The target is a bacterial DUF488 domain-containing protein.

Target sequence: MAISLFTIGYTQSTAERFFSRLTDAGVATLIDIRVSNRSQLAGFAKMPDLAFFLERVSGIAYRYEELLAPPLEVMRAYRAKELSYPAYADTYRGLLIERGAAEKLNPAAFDRGCLLCSEAKPDTCHRKLAVEHLSERWGDEVVIGHL

Starting minibinder sequence: ETYTVTIDYEDDEDNPSGTATLTDSDGTSYEYKALLFPDEDGDYINALAARIDEDGNVHFLNVIIKKGEKTGTVTKLN

Every structure and effect described here is a computed prediction, not a measurement.

Relative to the starting binder, the candidate with E13L, P16L and L48W is predicted to bind worse. At the start, binder Leu48 lies on strand 4 against target Ala15, Phe19 and Phe53, while the binder's loop residues Pro16 and Glu13 rest on target Tyr10 and graze target Ser118, respectively. The candidate has no reliable placement on the target. Tryptophan may be too bulky for the space leucine fills, though the loop substitutions could also contribute. The starting design remains the current lead.

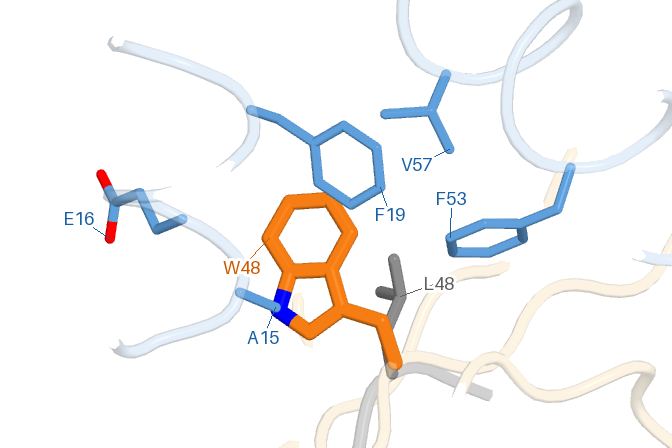
L48W near target Ala15, Phe19 and Phe53, with the old side chain in gray, the new one in orange and target residues in blue. Here and below, any dashes link polar atoms that lie close in one sampled model; the description keeps to bonds found in a majority of the models.

The combination of N15D, K33R and N46E seems to help predicted binding. On strand 3, binder Arg33 keeps lysine's salt bridge to target Asp49, and adds a hydrogen bond to the backbone of target Met47 and packing against target Phe52. Its broad, flat guanidinium group plausibly suits this mix of polar and aromatic partners. Binder Glu46 retains the hydrogen bond to the backbone of target Ala15 and now also leans on target Thr14 and Ala15. Binder position 15 gives up its contact with target Lys46. The credit cannot be divided, and all three substitutions enter the current lead.

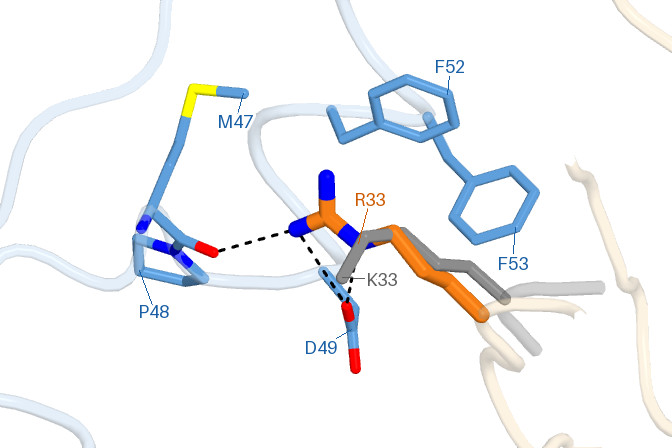
K33R beside target Met47, Asp49 and Phe52.

Under L36M, A50M and F60K, the modelled affinity hardly moves. Binder position 36 bonds to target Tyr10 through its backbone with either side chain. Binder Met50 keeps alanine's contacts with target Phe52 and Phe53 and reaches target Arg56. On strand 5, however, binder Lys60 loses the packing that phenylalanine made with target Phe53, Arg56 and Val57. Gains and losses may cancel, and the current lead is unchanged.

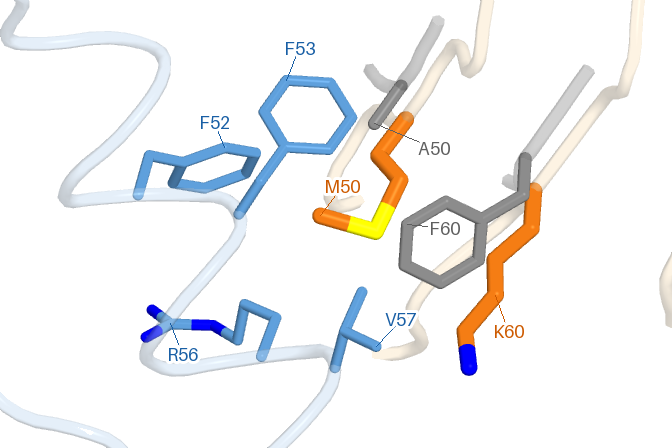
A50M and F60K with target Phe52, Phe53, Arg56 and Val57.

Relative to the current lead, the candidate with E13D, R33N and V58A is expected to bind far worse. No dependable complex emerges, so only the old contacts offer clues. Binder Glu13 and Arg33 form salt bridges with target Arg79 and Asp49, respectively, and shorter side chains may fall short of these partners. Asparagine also lacks arginine's charge. Binder Val58 only brushes target Arg56 and has less to lose.

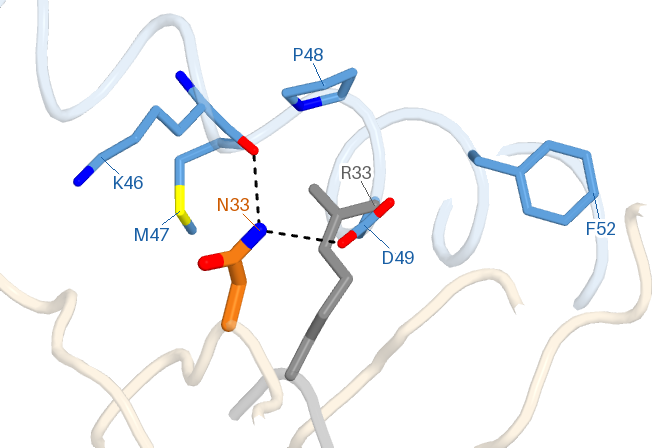
R33N near target Met47, Asp49 and Phe52.

The substitutions R33A, E46I and L48V appear to hurt predicted binding badly, and leave the binder's placement uncertain. Alanine cannot reproduce the salt bridge or hydrogen bond of binder Arg33. The isoleucine side chain cannot bond to the backbone of target Ala15, and valine has less reach toward target Phe19 and Phe53. Any of these could contribute, and none is kept.

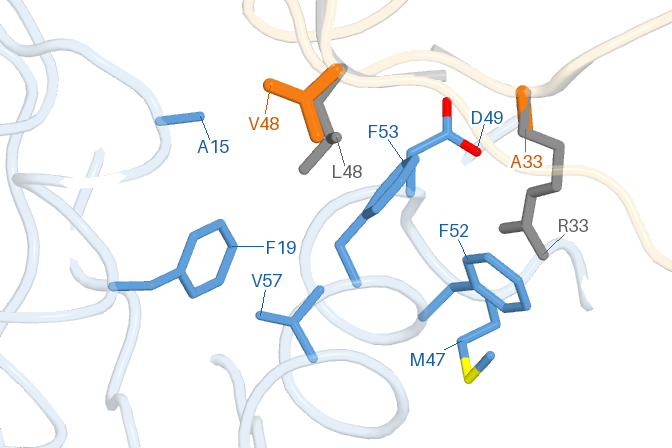
R33A and L48V laid onto the earlier design's pose, with target Ala15, Phe19, Asp49 and Phe53.

With G18A and I52E, the computed affinity stays about where it is. Binder position 18 skims target Asp49 as either glycine or alanine. On strand 4, binder Ile52 packs against target Phe52, whereas glutamate makes only glancing contact with target Phe52 and Arg56. Elsewhere, binder Asp14 gains a backbone hydrogen bond to target Tyr10 as binder Leu36 loses one. The exchanges look roughly even, and the current lead stands.

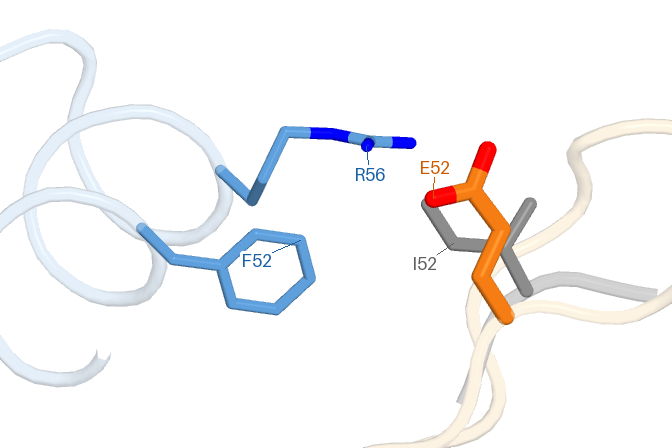
I52E beside target Phe52 and Arg56.

Compared with the current lead, the candidate carrying L35W, E46T and V58I is predicted to bind much more weakly. Binder Leu35, on strand 3, nestles against target Tyr10, Leu50 and Phe53, where a large indole ring may not fit. Threonine may also be too short to keep the hydrogen bond from binder Glu46 to target Ala15. Neither idea can be checked, because the candidate has no trustworthy bound structure.

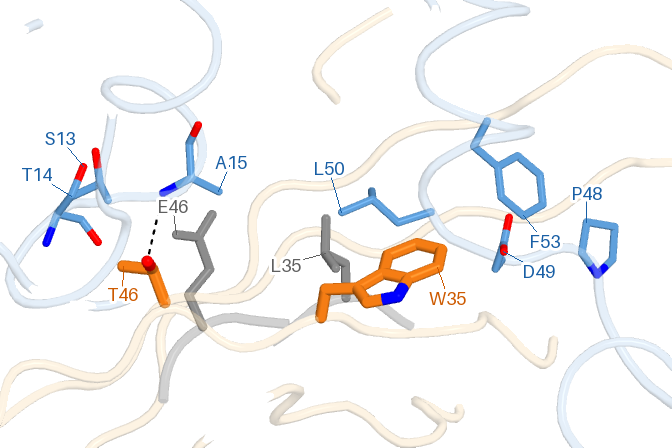
L35W and E46T with target Thr14, Ala15, Leu50 and Phe53.

Making R33K, F37L and P38F together seems to do severe harm to modelled binding, with no clear docking position remaining. Binder Phe37, on strand 3, sits among target Tyr10, Thr14, Ala15 and Phe18. Leucine is also hydrophobic, but may not fill this site as the flat ring does. Lysine at binder position 33 supports an interface in the starting design, so that reversal alone is an unlikely explanation. Replacing binder Pro38 could additionally loosen the loop beside target Gln12.

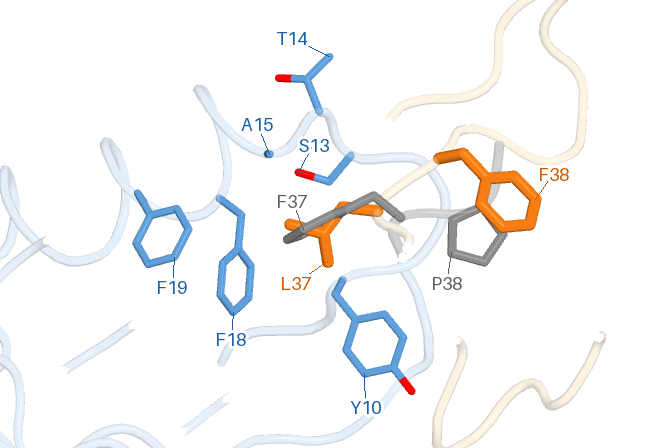
F37L and P38F near target Tyr10, Thr14, Ala15 and Phe18.

Under A34V, L35V and E46H, the predicted affinity falls steeply. The new contacts cannot be read with confidence. Valine is shorter than binder Leu35 and branches closer to the backbone, so it may leave a gap against target Leu50 and Phe53. Histidine may not reproduce the fit of binder Glu46 at target Thr14 and Ala15, while A34V adds bulk close to target Asp49 and Phe53.

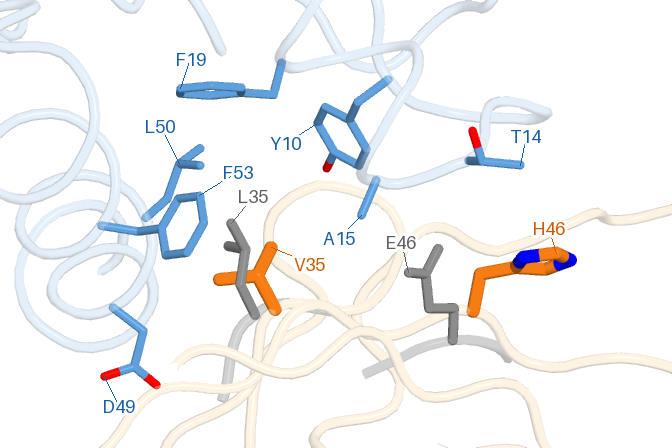
L35V and E46H with target Thr14, Ala15, Leu50 and Phe53.

Against the current lead, the candidate with E13Q, S17K and F37V is computed to bind far worse, and it finds no convincing pose. Glutamine removes the charge that binder Glu13 pairs with target Arg79. Binder Ser17 hydrogen-bonds to target Asp49, and lysine, despite its complementary charge, may be too long to take its place. Valine probably leaves much of the site of binder Phe37 empty.

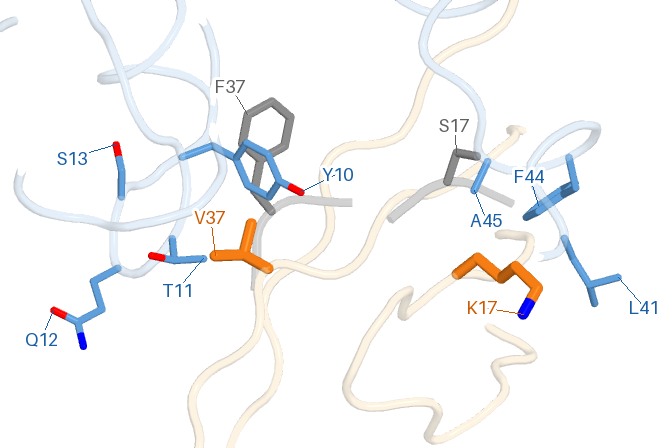
F37V and S17K with target Tyr10, Gln12, Leu41 and Phe44.

The set P16I, T19S and E40P seems to improve predicted binding. Binder Ile16 rests on target Tyr10 as proline did, binder Pro40 takes over glutamate's packing against target Gln12, and binder position 19 has no lasting target contact before or after. Binder Leu35 exchanges target Tyr10 for target Phe19, while hydrogen bonds from binder Ser17 and Leu36 disappear. These contacts do not clearly explain the gain, although proline might help by stiffening its loop. This candidate becomes the current lead.

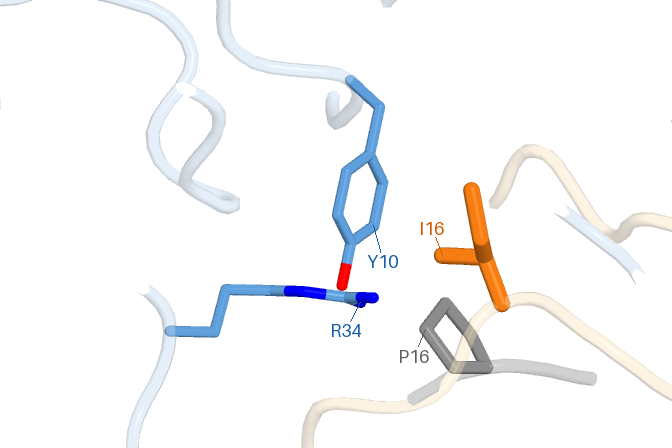
P16I beside target Tyr10 and Arg34.

With D14A, F37S and P38A, the expected affinity drops sharply. In the current lead, binder Asp14 forms a salt bridge with target Arg79, binder Phe37 covers target Thr14, Ala15 and Phe18, and binder Pro38 shares a backbone hydrogen bond with target Gln12. The substitutions remove a charge, an aromatic ring and a backbone constraint at once, which may be why no well-defined complex is predicted.

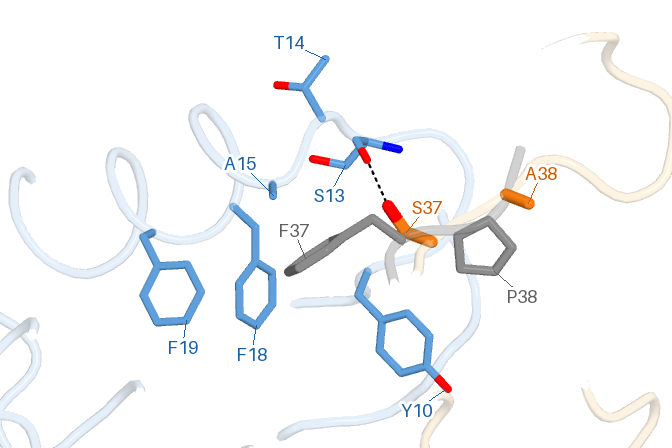
F37S and P38A near target Thr14, Ala15 and Phe18.

Relative to the current lead, the candidate with A34M, F37R and F60Y is predicted to bind much worse. Its position on the target is unresolved. Arginine is large, but at binder position 37 it would bring a charge into a mostly nonpolar site. Tyrosine adds a hydroxyl where binder Phe60 meets target Phe53 and Val57, and methionine needs more room than binder Ala34, so the cause may be shared.

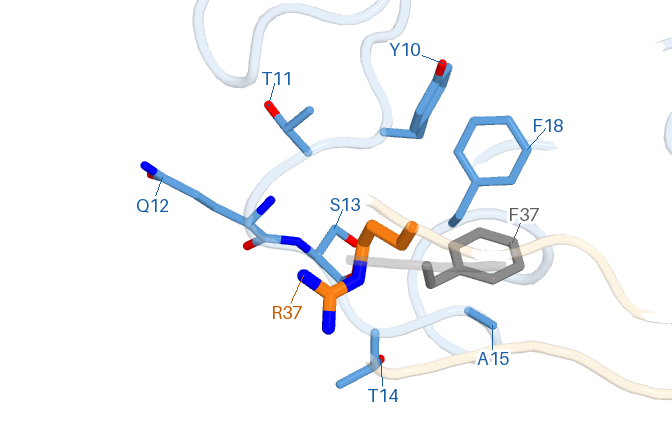
F37R among target Tyr10, Thr14, Ala15 and Phe18.

The substitutions D14Y, G18Y and L48V seem to weaken modelled binding. Binder Tyr14 lies against target Val35, Met75 and Arg79, but loses the salt bridge to target Arg79 and the backbone hydrogen bonds to target Tyr10 and Arg34. Binder Val48 still meets target Phe53 but no longer reaches target Ala15 or Phe19, and binder Tyr18 finds no stable partner. The new aromatic packing apparently fails to repay these losses, and the current lead is retained.

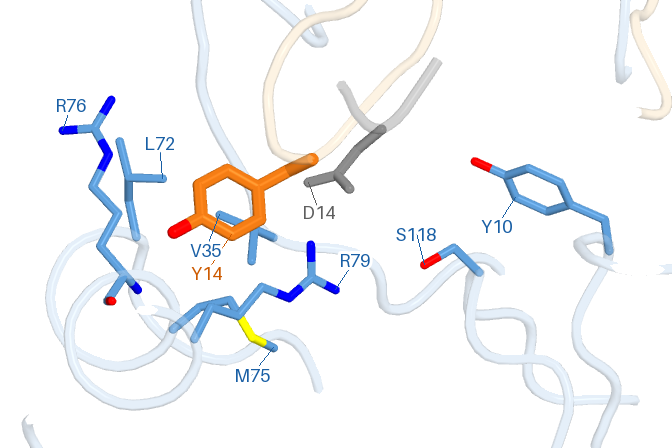
D14Y with target Tyr10, Val35, Met75 and Arg79.

Under I16Q and L35D, the computed affinity moves far downward, and the bound arrangement becomes uncertain. Both substitutions put polar groups where hydrocarbon side chains pack: binder Ile16 against target Tyr10, and binder Leu35 against target Phe19, Leu50 and Phe53. Burying aspartate in that hydrophobic patch, near the negatively charged target Asp49, is likely to be especially costly.

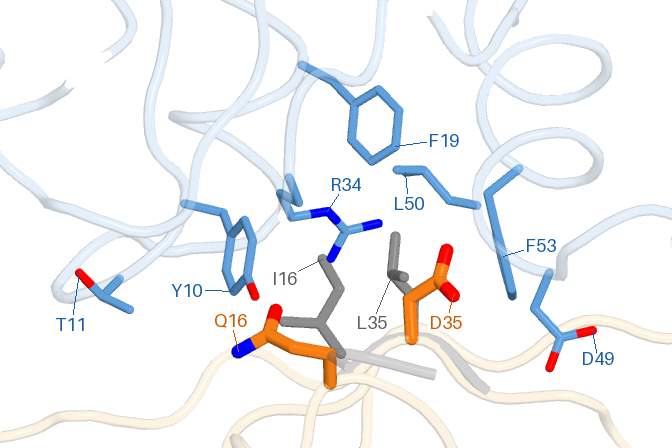
L35D and I16Q laid onto the earlier design's pose, with target Tyr10, Phe19, Leu50 and Phe53.

Compared with the current lead, the candidate with I16P, L35W and P38Y is expected to bind far more weakly. It yields no reliable contacts to inspect. Proline at binder position 16 is compatible with the interface in earlier leads, which points suspicion at the other substitutions. Tryptophan may again crowd target Leu50 and Phe53, and tyrosine may disturb the loop backbone that pairs with target Gln12.

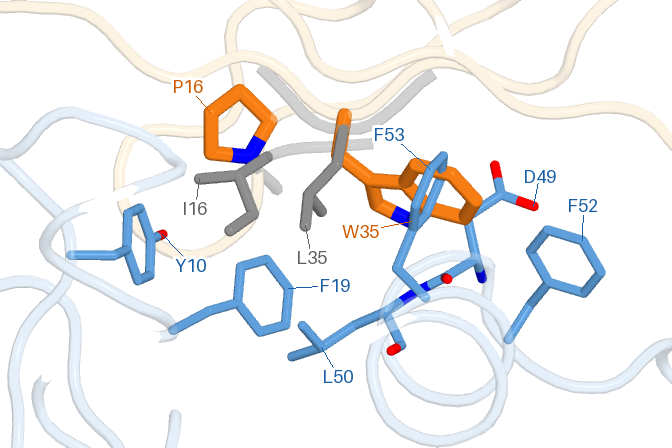
L35W and I16P laid onto the earlier design's pose, with target Tyr10, Phe19, Leu50 and Phe53.

The pair A34I and F37P appears to hurt predicted binding greatly, leaving no credible pose. Proline removes the ring that covers target Thr14, Ala15 and Phe18. It also lacks a backbone amide hydrogen and could distort binder strand 3. Isoleucine adds bulk on the same strand, where binder Ala34 only grazes target Asp49 and Phe53, and its effect cannot be separated.

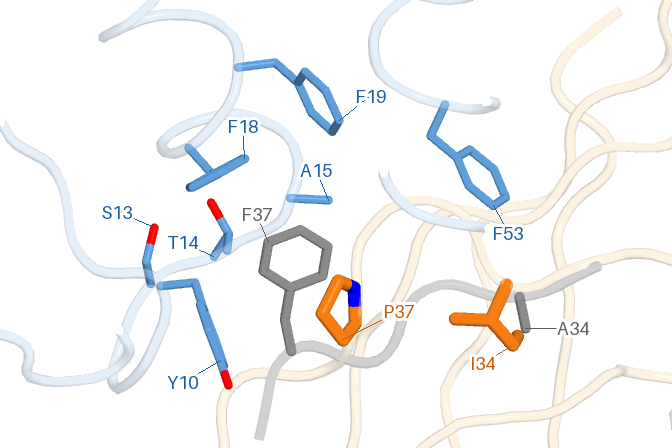
F37P and A34I laid onto the earlier design's pose, with target Thr14, Ala15, Phe18 and Phe53.

With L35G and P40Q, the modelled affinity declines steeply, and the binder cannot be placed with confidence. Glycine offers no side chain to target Phe19, Leu50 and Phe53, and it tends to destabilize strands. Glutamine may also relax the loop where binder Pro40 meets target Gln12. Neither substitution is carried forward.

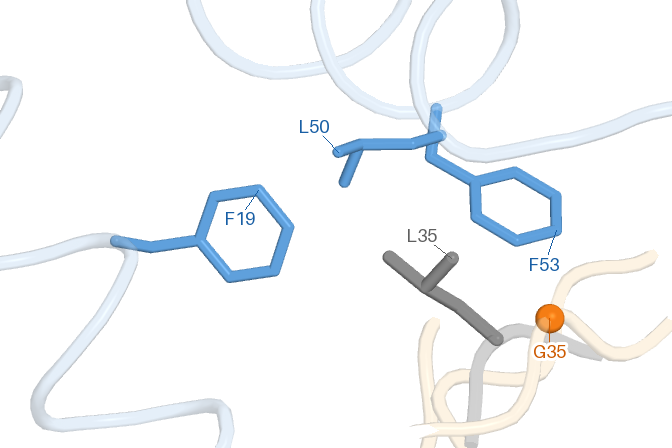
L35G facing target Phe19, Leu50 and Phe53.

Relative to the current lead, the candidate with E13P and I52E is predicted to bind better. Binder position 13 gives up its salt bridge to target Arg79 and, as proline, makes a backbone hydrogen bond to target Tyr10. Binder position 52 trades packing against target Phe52 for a salt bridge with target Arg56, and binder Arg33 gains contact with target Phe53. Alongside G18A, I52E forms no such bridge and brings no gain, so its value may depend on the surrounding sequence, or the proline may supply the benefit. Both substitutions are kept.

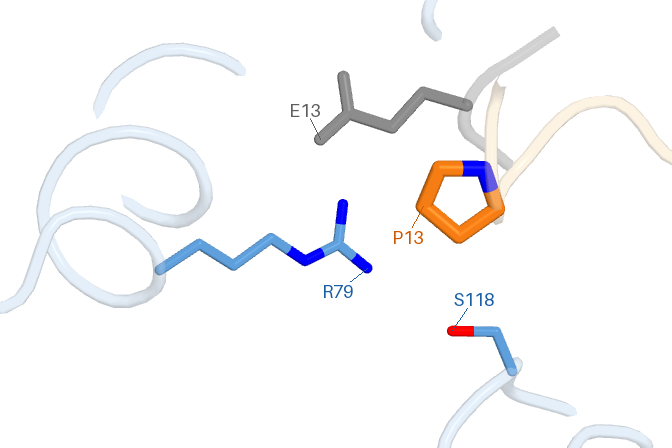
E13P near target Arg79 and Ser118.

This candidate is the best design overall. It carries E13P, N15D, P16I, T19S, K33R, E40P, N46E and I52E, has a confidently modelled interface, and is predicted to bind far better than the starting binder.

Final sequence: ETYTVTIDYEDDPDDISGSATLTDSDGTSYEYRALLFPDPDGDYIEALAAREDEDGNVHFLNVIIKKGEKTGTVTKLN

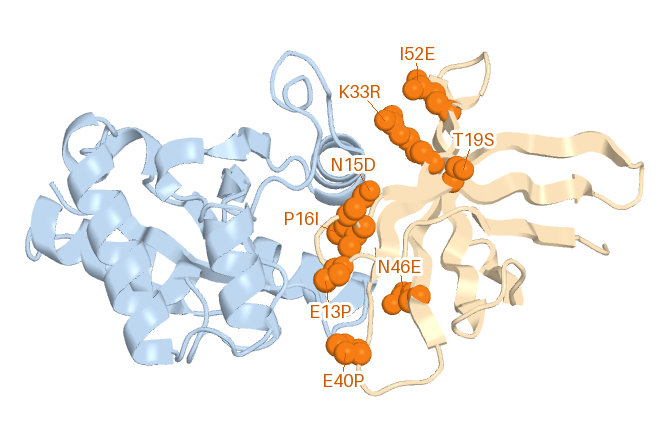
The whole final complex, with the target in pale blue, the binder in pale orange and side chains that differ from the start as orange spheres.

For this target, the predictions favor a closely fitted hydrophobic face on the binder's strands. Binder Leu35 meets target Phe19, Leu50 and Phe53, binder Phe37 meets target Tyr10, Thr14, Ala15 and Phe18, and binder Leu48 spans target Ala15, Phe19 and Phe53. Every candidate that replaces one of these three fares worse, though always with other substitutions present. Binder Ala50 and Phe60 extend the face and seem more tolerant, at least when changed together.

Around that face, the predictions favor complementary charges: binder Arg33 for target Asp49, binder Asp14 for target Arg79 and, in the final sequence, binder Glu52 for target Arg56. They also favor a hydrogen-bonding side chain at binder position 46 for the backbone of target Ala15, nonpolar packing from binder position 16 onto target Tyr10, and loops whose backbones can bond to target Tyr10, Gln12 and Arg34. They argue against shrinking, enlarging or charging the central hydrophobic residues, replacing binder Arg33 with a short neutral residue, and giving up binder Asp14 or Pro38.